# Designing an antibody Fv against the RecR Toprim domain

An exposed loop that puts greasy side chains right beside an aspartate is an awkward thing to bind, because burying the former risks stripping water from the latter. The Toprim domain of recombination protein RecR from Polaromonas naphthalenivorans presented such a loop, next to a helical surface that mixed small nonpolar residues with more acids.

Target sequence: SKLCVVETPADQAALERTLAYRGLYFVLMGKLSPLDGVGPNDIGLQKLFDRAVPKDEHGQPLPAASREVQEVILATNFTAEGEATAHVIAQALKSRGMQVTRLARGVP

Starting Fv: VH: QVQLQQSGPELVRPGASVKISCKASGYTETYYSINWVKQRPGQGLEWIGWIYINPGIEKYNEKFKGKATLTVDKSSSTAFMQLSSLTSEDSAVYFCATNAGRKSLYWGQGTTVTVSS VL: DIVMTQAAFSNPVTLGTSASISCRSSKSLLGSDGSNKIYWYLQRPGQSPQLLIYRASNRASGVPDRFSGSGSGTDFALRISRVEAEDVGVYYCGQIDGDEKTFGTGTKLELK

Predicted starting complex, target first:
Amino acid sequence: SKLCVVETPADQAALERTLAYRGLYFVLMGKLSPLDGVGPNDIGLQKLFDRAVPKDEHGQPLPAASREVQEVILATNFTAEGEATAHVIAQALKSRGMQVTRLARGVP
Amino acid sequence: QVQLQQSGPELVRPGASVKISCKASGYTETYYSINWVKQRPGQGLEWIGWIYINPGIEKYNEKFKGKATLTVDKSSSTAFMQLSSLTSEDSAVYFCATNAGRKSLYWGQGTTVTVSS
Amino acid sequence: DIVMTQAAFSNPVTLGTSASISCRSSKSLLGSDGSNKIYWYLQRPGQSPQLLIYRASNRASGVPDRFSGSGSGTDFALRISRVEAEDVGVYYCGQIDGDEKTFGTGTKLELK
Repeated sequence: SKLCVVETPADQAALERTLAYRGLYFVLMGKLSPLDGVGPNDIGLQKLFDRAVPKDEHGQPLPAASREVQEVILATNFTAEGEATAHVIAQALKSRGMQVTRLARGVP
Repeated sequence: QVQLQQSGPELVRPGASVKISCKASGYTETYYSINWVKQRPGQGLEWIGWIYINPGIEKYNEKFKGKATLTVDKSSSTAFMQLSSLTSEDSAVYFCATNAGRKSLYWGQGTTVTVSS
Repeated sequence: DIVMTQAAFSNPVTLGTSASISCRSSKSLLGSDGSNKIYWYLQRPGQSPQLLIYRASNRASGVPDRFSGSGSGTDFALRISRVEAEDVGVYYCGQIDGDEKTFGTGTKLELK
């Protein structure tokens, strides 16, 4: 399956309305904020990572063939904060062998 | 534990550019940001912008677009701010600052820039 | 642009008494997450600013409990109970509105 990451429930609803994607969603409860001191631990990124790359009883990431999620699609907004959030997620997930795609610009 | 060390004072001519630095040490996180703040003599604080050290994504206060350019060197954990087309209004102390979570904000010691004809 | 208004000076205070510093914003600082996006800083003479209070009422790391923040919406205050000599300096409020930050003009706290 694919997991689409959005910033808000309204963003999820907007994407569902396009009928371009039929898969799982993860809604962030915030975005990184250099001004407010909001880091990855503050916006639910650990929950995202645990859903995308679950660990076995020994704390090791499950192999790719055993994962429910095979690709993560980053659909955060095209703002400086949204791009920074997407970058952090992509770096963390790619380091664990997850295929990560950034939603293309210009797609309504 | 986090420390920010800024470059030394600068005396520059009107119309020139200057580049000041802010070196971070003691950081344990990969994704941190540096804010830049201006303080003119006898005046308050003005936010200039921020930049992530990795991957170098920046944001500017609208008032400083075209004046300030923020860059980073990831390998040395150093942020830079270049000020261009200097005038006397750019004479100020410039601070860098970084959050370590919501509860902690670390500041550099400040860099004095003096624009003198 | 959000304007943050502070008086330039507090009344001089006697050591051990309480002080209160006010800050008013031109717009509500209540964010969508329910928190008021106002911060308090102290700048002692010749030093860099120091964060005291984040999100209206939460003390930053290492800040003594004699400092407290209050208020909601547009009216905010920093209270210092039992003022000490080390509390002398300029107090700034600051706010975050999306991806911008603005500061008040600062309030100088002086001892009698």

Binder residues carry H: (heavy) or L: (light), target residues have no prefix, and numbering is sequential along each chain. Each candidate was built on and compared with the baseline, the best design up to that point. Structures and binding outcomes alike were a model's in silico predictions, not measurements.

## 1. H:N99D

H:N99D sharply reduced predicted binding. The asparagine in CDR-H3 had rested against G37, whereas the aspartate variant could not be placed reliably. A negative charge may have been unwelcome so close to the loop's carbonyls and D36.

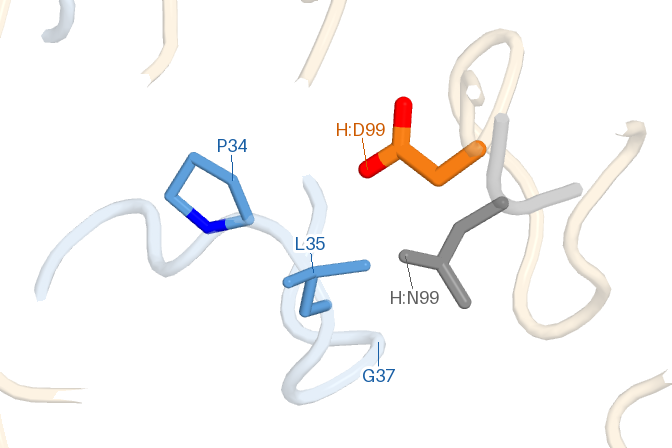
H:N99D beside P34, L35 and G37, with the old side chain gray, the new one orange and target residues blue. Here and below, any dashes link polar atoms that lie close in one sampled model; only those that persist from model to model count as bonds in the text.

## 2. H:Y31V + H:R102N

H:Y31V + H:R102N came out far behind in the prediction, with no dependable pose. H:Y31 in CDR-H1 had lain against V88, and H:R102 in CDR-H3 against D42. Both replacements were shorter, and asparagine also removed a positive charge beside an acid, so either could have been responsible.

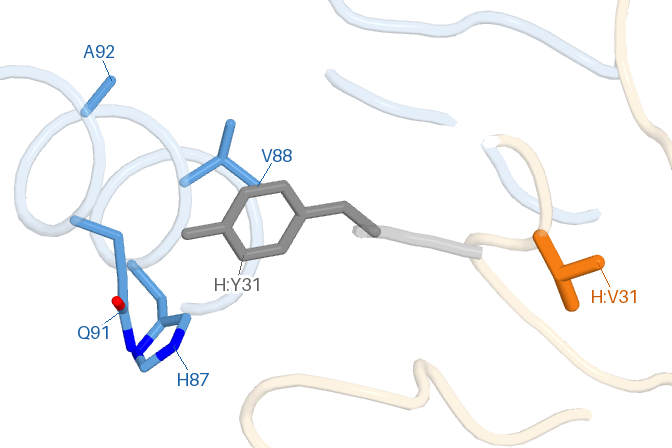
H:Y31V, overlaid on the earlier design's pose, near H87, V88, Q91 and A92.

## 3. H:N35D + H:R102Y

H:N35D + H:R102Y was predicted to bind much worse, and its placement was uncertain. H:N35 in CDR-H1 had only grazed P34 and L35. Adding an acid there while removing the arginine near D42 made the binder more negative, plausibly a poor match for this acidic site.

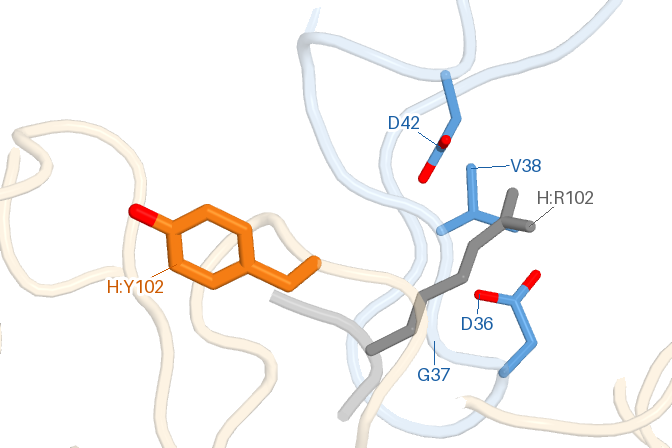
H:R102Y with D36, G37, V38 and D42.

## 4. L:S32I + L:D99E

L:S32I + L:D99E improved predicted binding and became the baseline. Position L:32 in CDR-L1 made no consistent contact with either side chain. In CDR-L3, L:D99 had merely sat near the like-charged E81. The longer glutamate kept that proximity but packed against T79, A80 and E81 and hydrogen-bonded to the backbone of A80 and E81. Exposed amides at the start of a helix suit a carboxylate, making this the likelier contributor, though neither swap was tested alone.

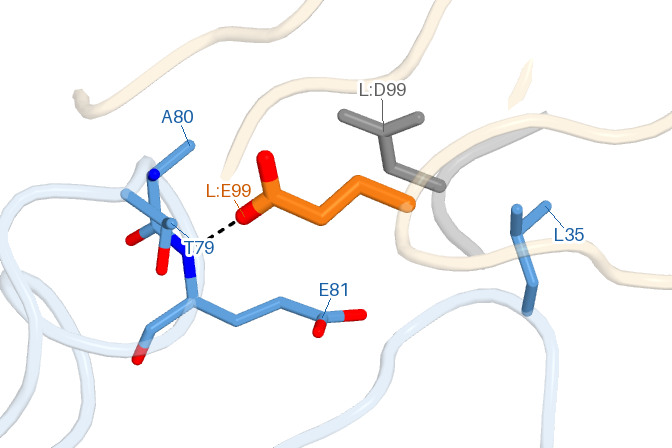
L:D99E with L35, T79, A80 and E81.

## 5. H:S33G + L:R55H

H:S33G + L:R55H left predicted binding essentially unchanged and was not kept. Glycine in CDR-H1 gave up most of the serine's contact with P34, and histidine in CDR-L2 traded a salt bridge with D36 for a hydrogen bond. L:E99 also lost its hold on T79 and A80. Possibly in compensation, H:N35 gained a hydrogen bond to the P34 backbone and H:K59 a salt bridge with E81.

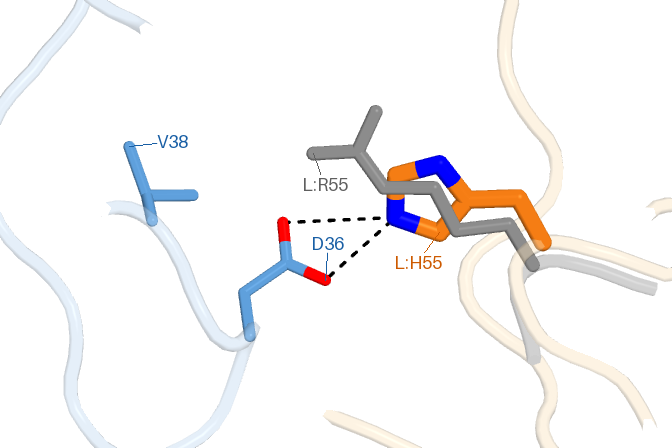
L:R55H next to D36 and V38.

## 6. H:S33E + L:E99N

H:S33E + L:E99N underperformed badly in silico and yielded no trustworthy pose. A long, charged side chain replaced the small serine against P34, where room was probably scarce. Asparagine may also have been too short to reach the A80 and E81 backbone as L:E99 had.

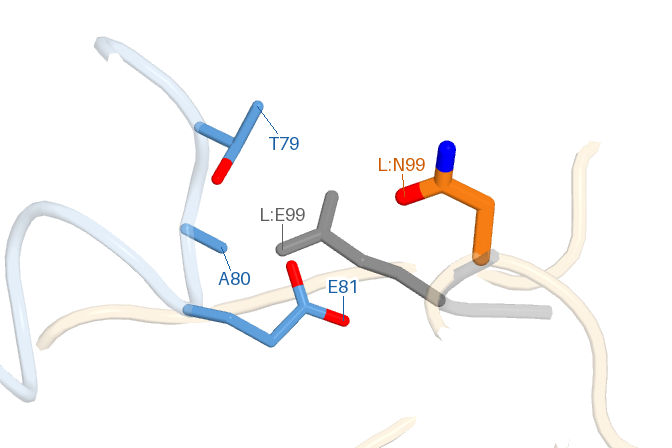
L:E99N with T79, A80 and E81.

## 7. H:N99I

With H:N99I, predicted binding fell steeply. Isoleucine still touched G37. Elsewhere, H:K59 gained a salt bridge with E81, H:Y31 lost a hydrogen bond to Q91, and L:E99 lost its T79 contact and its bond to the A80 backbone. These shifts did not clearly explain so large a drop, but a branched hydrocarbon may have suited the polar loop backbone poorly.

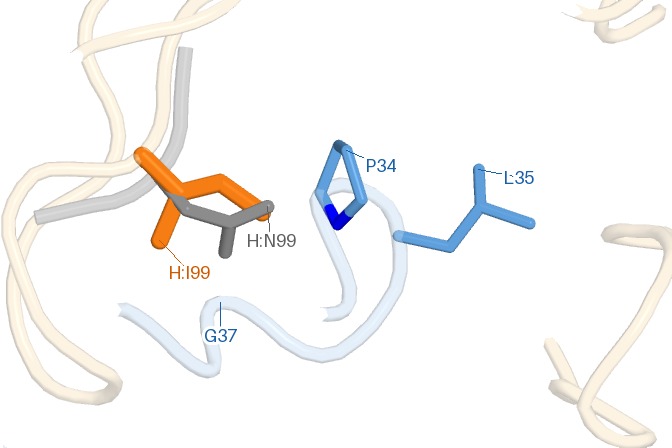
H:N99I with P34, L35 and G37.

## 8. H:I57T + H:K59D

H:I57T + H:K59D was predicted to bind far worse, and no reliable complex emerged. In CDR-H2, H:I57 had covered A80, E83 and A84, while H:K59 had leaned on A80. Threonine offered less nonpolar surface and aspartate reversed a charge near E81 and E83, both plausible costs.

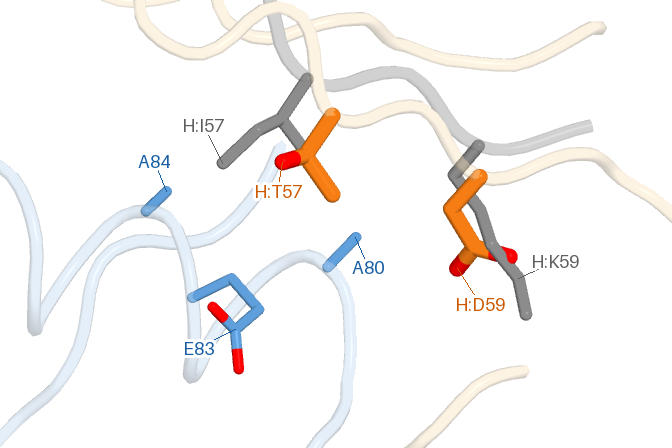
H:I57T and H:K59D with A80, E83 and A84.

## 9. H:Y52D + H:P55R

H:Y52D + H:P55R finished a long way behind in the prediction, its pose unresolved. The H:Y52 ring had spanned L32, P34 and A84, and H:P55 had met H87. Putting charges at both CDR-H2 positions probably spoiled a largely nonpolar contact.

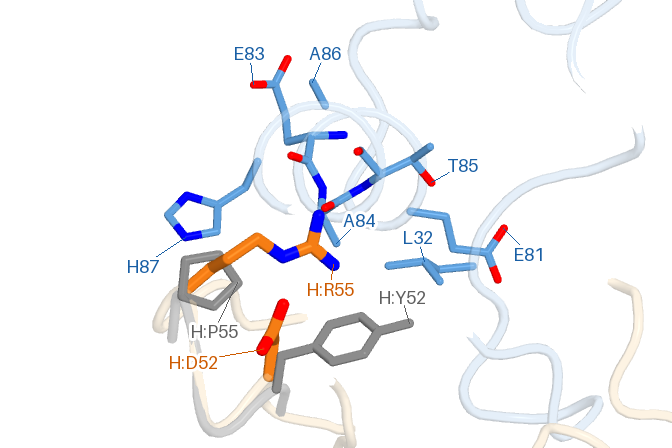
H:Y52D and H:P55R, overlaid on the earlier design's pose, near L32, E81, E83, A84 and H87.

## 10. L:Y39F + L:I96F

L:Y39F + L:I96F greatly reduced predicted binding, leaving no credible pose. In CDR-L1, phenylalanine lacked the hydroxyl with which L:Y39 had hydrogen-bonded to D36. In CDR-L3, it put a ring where L:I96 had fitted against L35 and D36. The lost bond, crowding or both may have mattered.

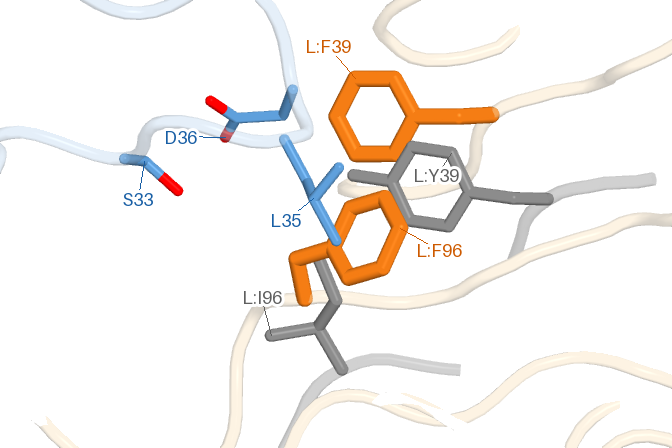
L:Y39F and L:I96F with S33, L35 and D36.

## 11. H:N99H

H:N99H outperformed the baseline in silico and replaced it. Histidine kept the G37 contact and added a hydrogen bond to the L35 backbone. H:N35 also bonded to the P34 backbone, while H:Y31 lost its bond to Q91. Together with the aspartate and isoleucine results, this suggested that the position favored a hydrogen-bond donor with enough reach to meet the loop.

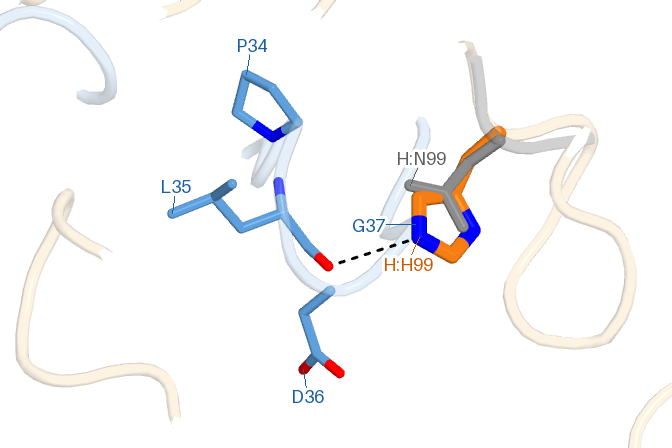
H:N99H with P34, L35, D36 and G37.

## 12. H:R102G + L:I96W

H:R102G + L:I96W was predicted to bind much worse and could not be positioned with confidence. In this baseline, H:R102 had formed a salt bridge with D42, packed against G37 and bonded to it backbone to backbone. Glycine removed the side chain and may have loosened CDR-H3, while tryptophan may have overfilled the space L:I96 had occupied beside L35 and D36.

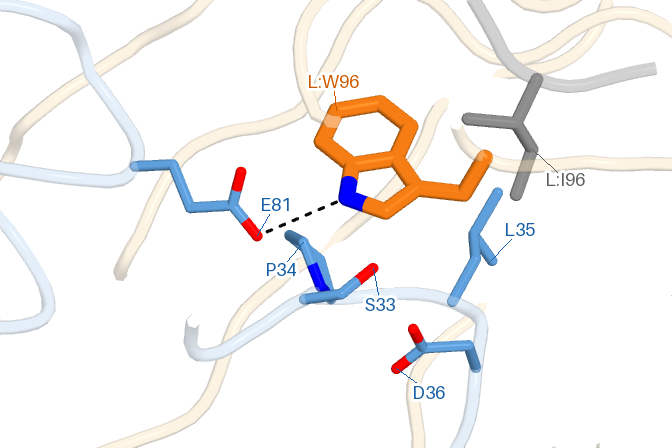
L:I96W with S33, P34, L35, D36 and E81.

## 13. H:S33A + H:P55I

H:S33A + H:P55I came out ahead in the prediction and was carried forward. Alanine preserved the P34 contact without the serine hydroxyl. Isoleucine retained proline's contact with H87 and also reached A84. Both swaps presented nonpolar surface to largely nonpolar partners, but their contributions could not be separated.

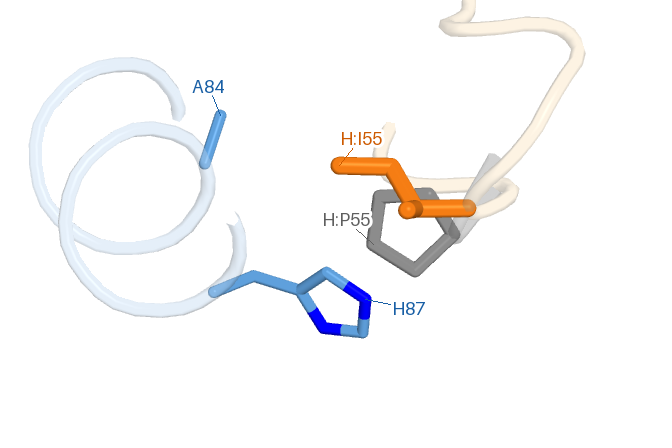
H:P55I with A84 and H87.

## 14. H:Y52L + H:G101H

H:Y52L + H:G101H reduced predicted binding. Leucine lost the tyrosine's contact with L32 and only brushed P34 and A84, while histidine in CDR-H3 skimmed G37 much as glycine had. H:I55 also lost A84, and H:N35 its bond to the P34 backbone. The missing ring seemed the likelier cause, though it was not tested separately.

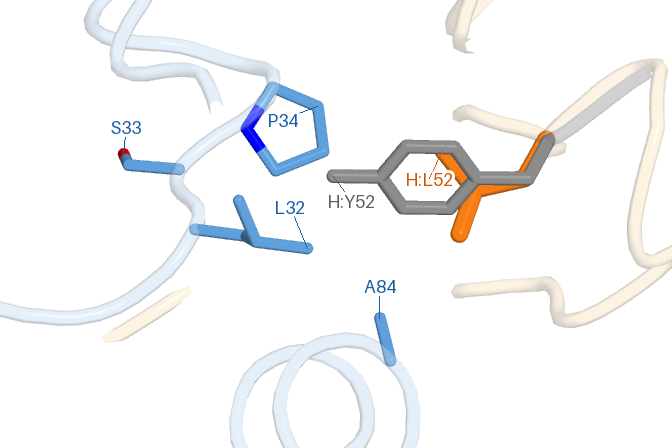
H:Y52L with L32, S33, P34 and A84.

## 15. L:K101L

Predicted binding was about the same with L:K101L, so the baseline stood. Leucine in CDR-L3 lay against L35 as lysine had, and H:N35 lost its bond to the P34 backbone. The lysine had probably contributed through its hydrocarbon stem more than its charge.

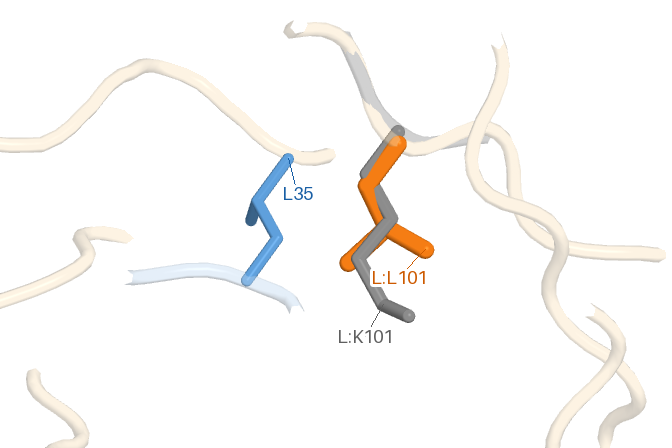
L:K101L next to L35.

## The resulting design and the target's preferences

Candidate 13 was the best overall, carrying H:S33A + H:P55I + H:N99H + L:S32I + L:D99E. It was predicted to bind far better than the starting Fv, with a confidently modelled interface.

Final Fv: VH: QVQLQQSGPELVRPGASVKISCKASGYTETYYAINWVKQRPGQGLEWIGWIYINIGIEKYNEKFKGKATLTVDKSSSTAFMQLSSLTSEDSAVYFCATHAGRKSLYWGQGTTVTVSS VL: DIVMTQAAFSNPVTLGTSASISCRSSKSLLGIDGSNKIYWYLQRPGQSPQLLIYRASNRASGVPDRFSGSGSGTDFALRISRVEAEDVGVYYCGQIDGEEKTFGTGTKLELK

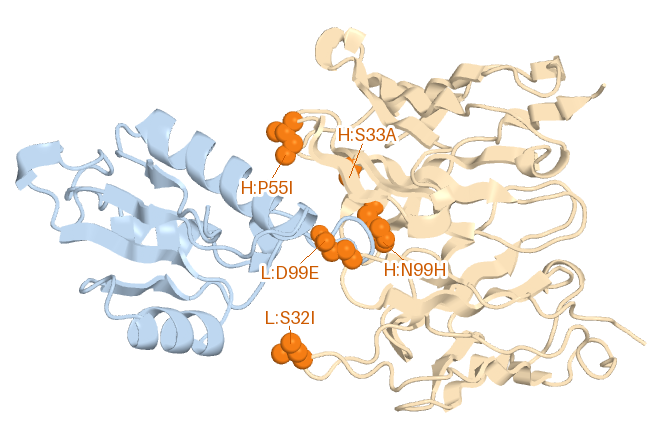
The whole final complex, with the target pale blue, the binder pale orange and side chains that differ from the start as orange spheres.

The predictions favored a nonpolar cradle for P34 and L35, with a small residue at H:33, aromatics at H:47, H:50 and H:52, and aliphatic surface at L:96 and L:101. Polar partners surrounded it: L:K37, L:Y39 and L:R55 met D36, H:R102 paired with D42, and H:H99 and H:N35 hydrogen-bonded to the loop backbone. On the helix, the favored design placed isoleucines at H:55 and H:57 across A80, A84 and H87, H:Y31 against V88, and a glutamate at L:99 reaching the backbone of A80 and E81.

The clearest things to avoid were aspartate and isoleucine at H:99, each tested alone. Evidence from paired swaps also argued, less firmly, against new acids on the heavy-chain contact face, aromatics at L:96, and giving up H:Y52 or H:R102.